# Side-chain substitutions in a nanobody against a Zoogloea Hpt domain-containing protein

The target, an Hpt domain-containing protein from Zoogloea, is modeled with this sequence: MTDNPLTTPLTGTLVDWQALEAQFKGKTRFVTGLAEKALKQYRSSAEQLHAMAAGSGDYPEISFLAHSIKGTAGTLKADLVHNQASETDLAARAARPECRNMAGDLAELLEALMVELEARIRNQPA

The starting binder is a nanobody (VHH) with this sequence: EVQLVESGGGLVQPGGSLRLSCAASGFPLSNPRLIHWVRRAPGKGEELVARLDLRDGDTYYADSVKGRFTISADISKNTAYLQMNSLRVEDTAVYYCARVHAITLSGVLVELEAHWGQGTLVTVSS

The site combines a helical surface, where acidic D105 and E108 lie beside hydrophobic L109, with the target's N-terminal loop. Binder R33 (CDR1) and R55 (CDR2) form salt bridges with target D105. The binder's CDR3 rests against the helix and pairs, backbone to backbone, with T8 and L10 of the target loop.

Numbering is sequential along each chain and follows no antibody scheme. All structures and binding outcomes described here are computed, and none is measured. Each round modifies the best design so far, called the baseline.

## Round 1: R33→A + L109→I

Binder R33 pairs with target D105, while binder L109, in CDR3, lies against target T7 and shares a backbone hydrogen bond with T8. Predicted engagement of the target by this variant wanes sharply, and the baseline stays. No reliable pose emerges. Losing the salt bridge is a plausible cause, although isoleucine's branching near the backbone may also matter.

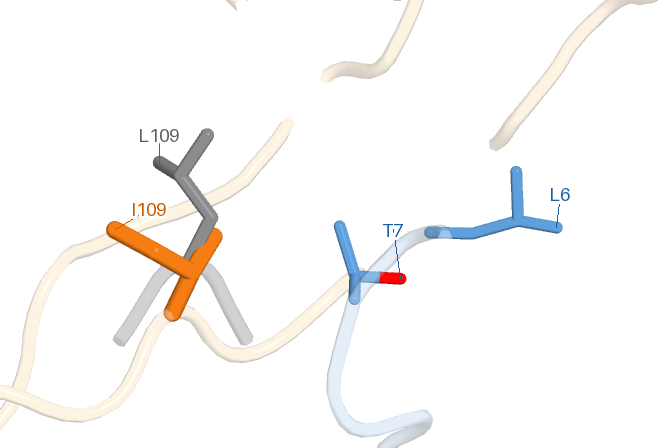
Binder L109→I is shown near target L6 and T7, with the old side chain gray, the new one orange and target residues blue. Here and below, any dashes link polar atoms that lie close in one sampled model; some don't hold up in repeat predictions, and the text doesn't count them.

## Round 2: P32→A + H101→Y

Binder P32, in CDR1, has no steady target contact, and H101, in CDR3, touches and hydrogen-bonds to target E108. When modeled, the pair appears to enhance binding greatly, and it enters the baseline.

Y101 spreads across target E108, E111 and A112, whereas A32 only grazes E108. Binder R99 gains salt bridges with target E108 and E111, and binder L105 reaches target L80, although binder Y60 leaves target L6. The larger ring may seat CDR3 better on the helix, but removing proline could also help by relaxing CDR1.

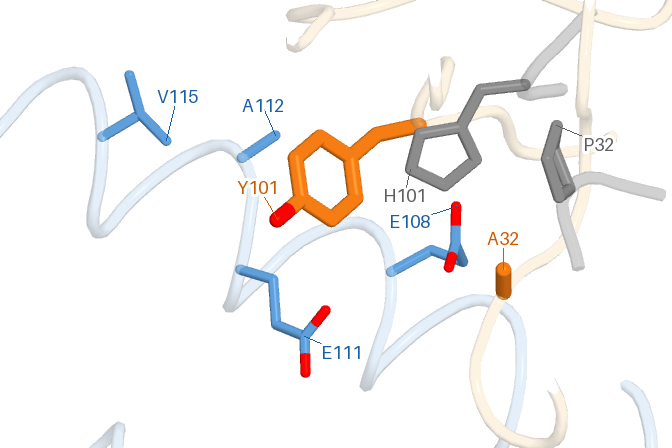
Binder H101→Y and P32→A are shown with target E108, E111, A112 and V115.

## Round 3: R51→T + A102→M

Binder R51, in CDR2, now only brushes target N4, L6 and T7, and the backbone of A102, in CDR3, hydrogen-bonds to target E108. The binder bearing both substitutions is predicted to fall far short of the baseline and is set aside. It cannot be placed with confidence. Methionine may be too bulky so near the helix, though the loss of arginine could contribute.

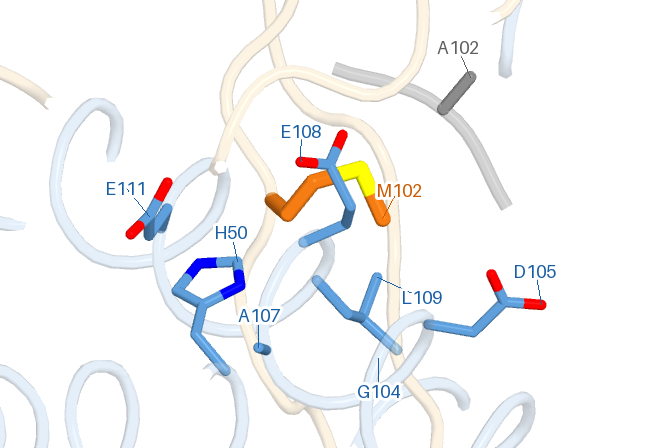
Binder A102→M is overlaid on the earlier pose near target G104, D105 and E108.

## Round 4: R51→P + Y101→W

Binder R51 lightly touches the target loop, and Y101 covers target E108, E111 and A112. Computed engagement drops steeply, leaving the baseline in place. The complex has no dependable geometry. Proline might distort the start of CDR2, or tryptophan might overfill the space that tyrosine occupies.

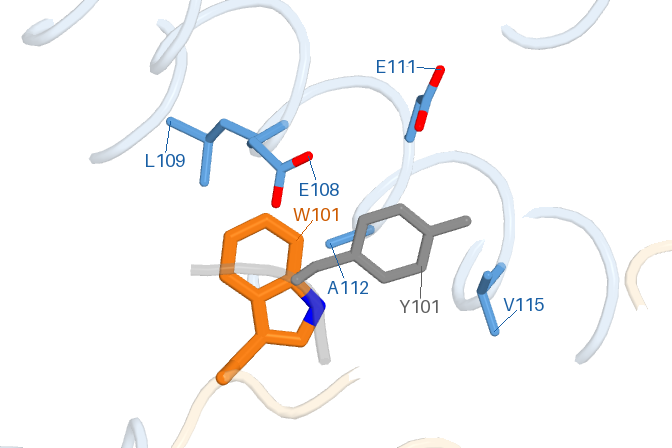
Binder Y101→W is overlaid on the earlier pose beside target E108, E111 and A112.

## Round 5: R55→S + I103→L

Binder R55 forms a salt bridge with target D105, and I103, in CDR3, nestles against target L80, D105 and L109. In the model, this combination appears to impair binding severely and is dropped. No convincing pose remains. Serine cannot replace the charge pairing, and leucine changes the hydrophobic shape, so either could be responsible.

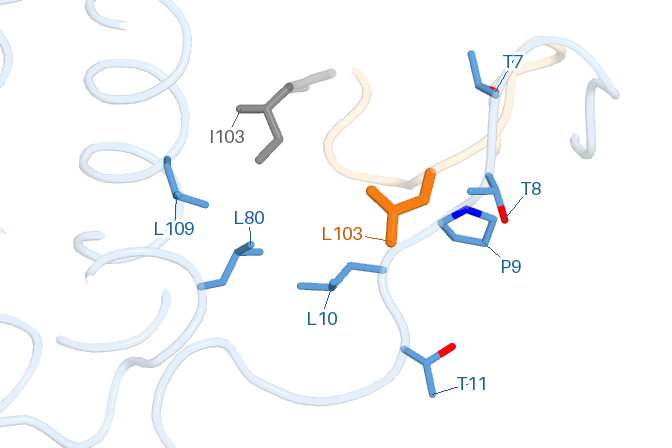
Binder I103→L is laid onto the earlier pose near target L10, L80 and L109.

## Round 6: R99→G + V110→I

In CDR3, binder R99 pairs with target E108 and E111, and V110 rests on target L10. The resulting binder is predicted to underperform the baseline by a wide margin and is not kept. Its placement is uncertain. Glycine removes a positive charge facing the acidic helix and may loosen CDR3, a more drastic chemical change than the extra carbon of isoleucine.

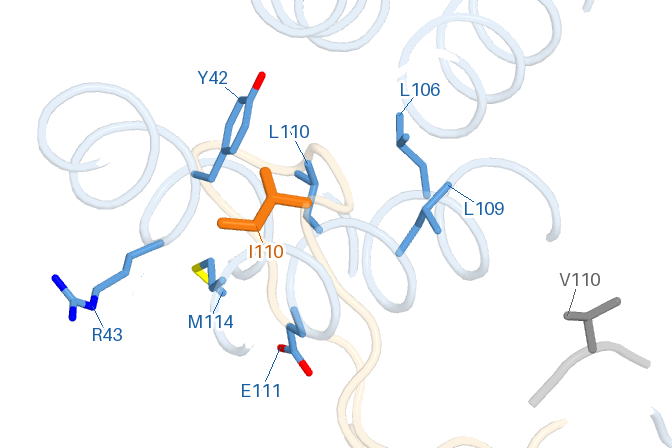
Binder V110→I is overlaid on the earlier pose, with target Y42, R43, L106 and L109 among the residues drawn.

## Round 7: A102→G + V110→I

Binder A102 bonds through its backbone to target E108, and V110 contacts target L10. Predicted engagement weakens greatly, so the baseline holds. No pose is well defined. Glycine could make the same backbone bond, but its flexibility may destabilize the conformation that presents it.

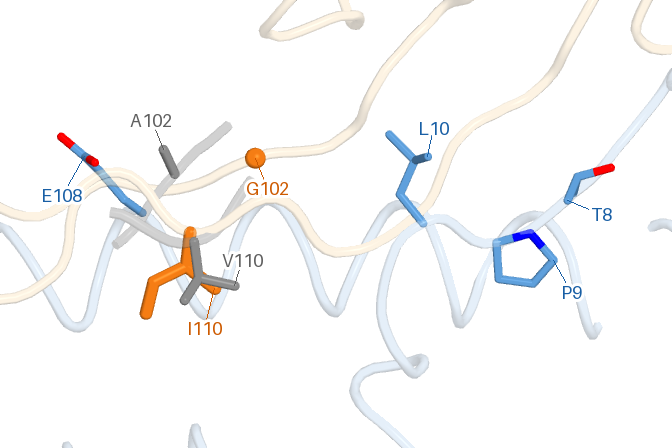
Binder V110→I and A102→G are shown with target T8, P9, L10 and E108.

## Round 8: N31→D + A102→H

Binder N31, in CDR1, leans on target H50, while A102 supplies its backbone bond to target E108. Modeled together, the substitutions appear to damage binding badly, and neither is retained. The binder finds no settled position. Histidine may crowd the helix, and aspartate brings negative charge toward an already acidic surface.

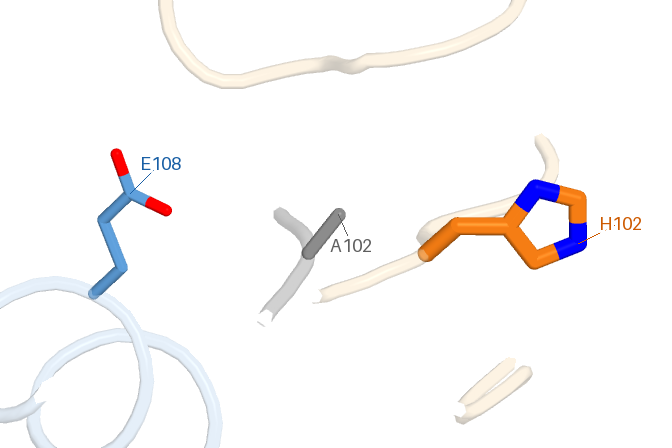
Binder A102→H is shown beside target E108.

## Round 9: V110→I + E111→S

Binder V110 touches target L10. Binder E111, also in CDR3, contacts and hydrogen-bonds to target T7 while pairing with the backbone of T8 and L10. The binder bearing these substitutions is predicted to outperform the baseline and replaces it.

I110 contacts both target T8 and L10, and S111 gives up T7 but preserves the backbone pairing. Binder R51 settles against target L6, while binder Y101 and L105 lose their packing with target E108 and L80, respectively. Fuller packing on the loop, less negative charge near an acidic target, or both may explain the gain. Because I110 is accommodated here, the glycines become the likelier culprits in rounds 6 and 7.

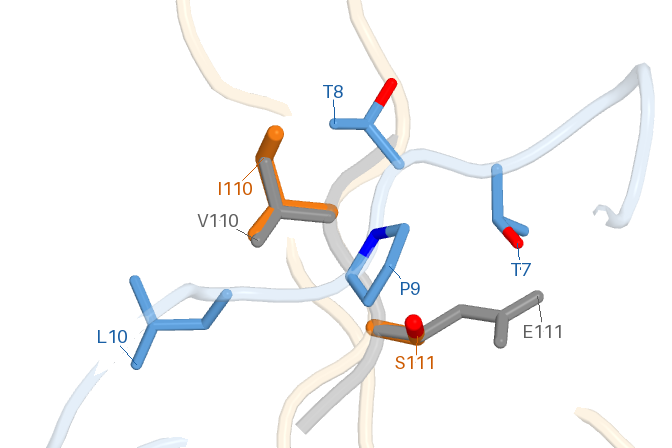
Binder E111→S and V110→I are shown along target T7, T8, P9 and L10.

## Round 10: R33→L + I103→E

Binder R33 forms a salt bridge with target D105, and I103 sits against target D105 and L109. Computed engagement falls far below that of the new baseline, which stands. No trustworthy pose is found. Both changes plausibly work against D105, one removing a positive partner and the other placing a like charge beside it.

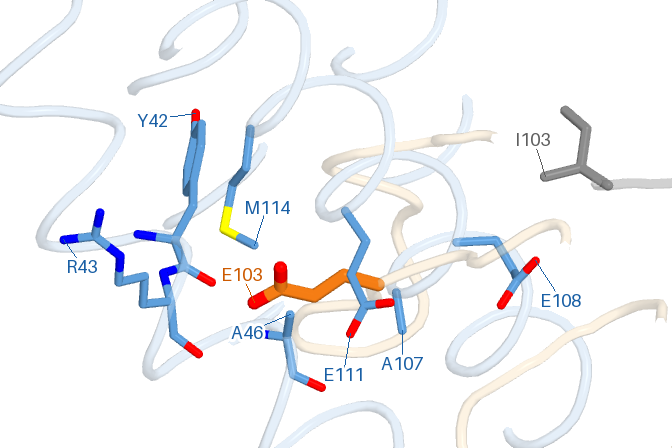
Binder I103→E is laid onto the earlier pose, with target R43, A107, E108 and E111 among the residues drawn.

## Round 11: T104→E + I110→D

The backbone of binder T104, in CDR3, hydrogen-bonds to target D105, and I110 lies against target T8 and L10. The modeled pair appears to impair binding heavily and is discarded. With no credible pose to inspect, the probable causes are repulsion near D105 and the cost of putting a charge against hydrophobic L10.

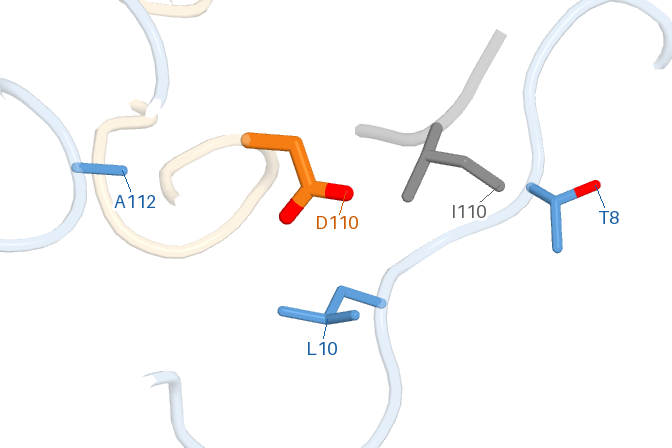
Binder I110→D is overlaid on the earlier pose near target T8, L10 and A112.

## Round 12: Y101→P + I103→F

Binder Y101 contacts target E111 and A112, and I103 contacts target D105 and L109. This binder trails far behind in the prediction, and the baseline is unchanged. Its orientation is unresolved. Proline removes the aromatic surface and constrains the backbone, while phenylalanine may be too large for the space that isoleucine fills.

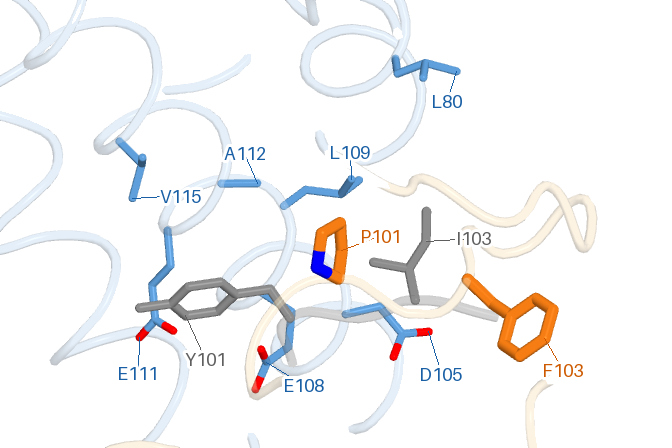
Binder Y101→P and I103→F are shown with target D105, L109, E111 and A112.

## Round 13: N31→S + S111→F

Binder N31 rests against target H50, and S111 pairs with the backbone of target T8 and L10. Predicted engagement wanes, and the variant is not carried forward.

S31 still touches target H50 and adds a backbone hydrogen bond to it. F111 keeps the loop pairing and reaches target T2, but binder R99 loses its salt bridge with target E111. That loss may outweigh the local gains.

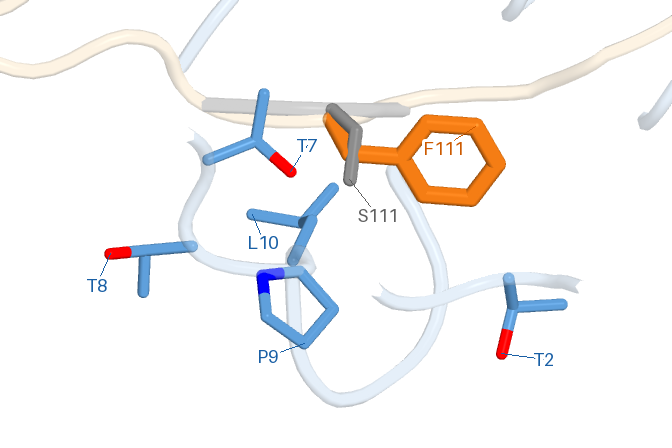
Binder S111→F is shown with target T2, T7, T8, P9 and L10.

## Round 14: Y101→R + S111→Q

Binder Y101 lies over target E111 and A112, while S111 holds the target loop through its backbone. As modeled, the two substitutions appear to impair binding, so the baseline remains.

R101 forms salt bridges with target E108 and E111, Q111 adds a hydrogen bond to target T7, and binder R55 reaches target N101. However, binder R99 loses its bridge to target E111, and binder L112 leaves target A112. The new arginine may compete with R99 for the same acids, offering little in exchange for the ring.

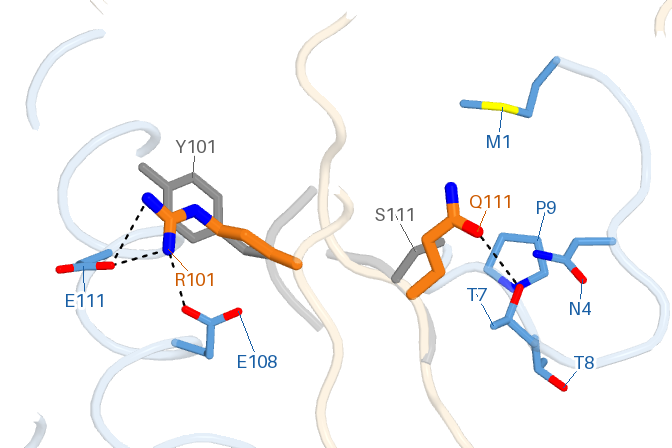
Binder S111→Q and Y101→R are shown with target T7, T8, E108 and E111.

## Round 15: R51→I + I103→K

Binder R51 now lies against target L6 and hydrogen-bonds to its backbone, and I103 touches target D105 and L109. The binder carrying both changes is predicted to perform far worse than the baseline and is rejected. No clear pose results. Isoleucine cannot make arginine's side-chain hydrogen bond, and lysine, despite the nearby acid, may suit target L109 poorly.

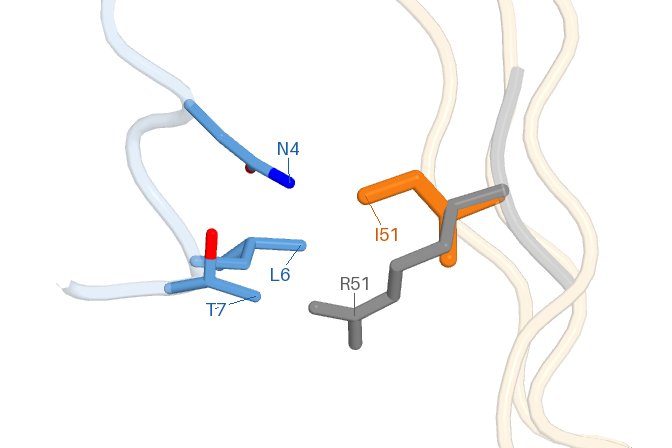
Binder R51→I is laid onto the earlier pose beside target N4, L6 and T7.

## Round 16: I110→W + S111→V

Binder I110 and S111 both meet target T8 and L10, the first by packing and the second by backbone bonds. Computed engagement declines, and the baseline is kept. W110 touches the same residues, V111 retains the pairing and adds contact with target T7 and P9, and binder Y101 regains target E108. These contacts do not explain the decline.

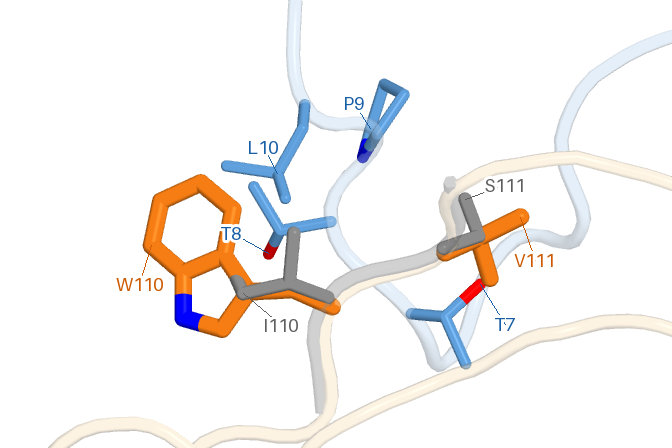
Binder S111→V and I110→W are shown along target T7, T8, P9 and L10.

## The final design: P32→A + H101→Y + V110→I + E111→S

The best design overall comes from round 9 and includes the substitutions of round 2. It is predicted to bind far better than the start, with a confidently modeled interface.

Its sequence is: EVQLVESGGGLVQPGGSLRLSCAASGFPLSNARLIHWVRRAPGKGEELVARLDLRDGDTYYADSVKGRFTISADISKNTAYLQMNSLRVEDTAVYYCARVYAITLSGVLISLEAHWGQGTLVTVSS

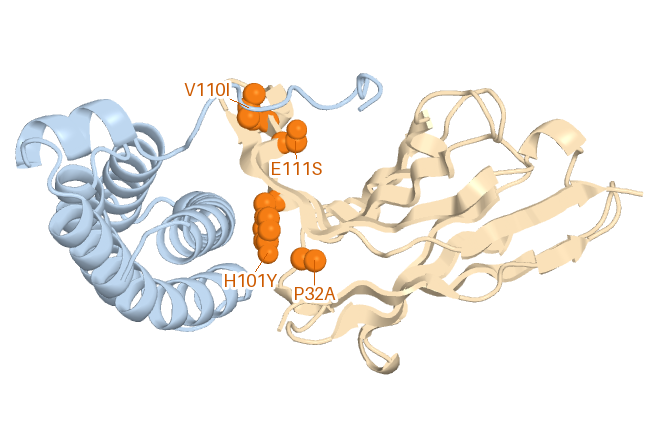
The final complex is shown with the target pale blue, the binder pale orange and the side chains that differ from the start as orange spheres.

Because every round pairs two substitutions, the preferences at single positions are inferences. Along the target's N-terminal loop, the predictions favor backbone pairing through binder L109 and S111, with a medium-sized hydrophobic side chain at 110 and a small, neutral polar one at 111. Binder R51 and Y60 hold target L6, and binder L112 spans loop and helix by touching target L10, L109 and A112.

Against the helix, they favor arginines at binder 33 and 55 for target D105, and at binder 99 for target E108 and E111. Alongside these charges, the binder fares best with tyrosine at 101, alanine at 102 and isoleucine at 103, with the backbones of A102 and T104 bonding to the helix.

The predictions argue against removing those arginines, adding acidic residues to the binding face, introducing glycine or proline at the contacts, or enlarging binder positions 102, 103, 110 and 111. Additional contacts alone do not ensure better predicted binding, particularly when an existing salt bridge is lost in exchange.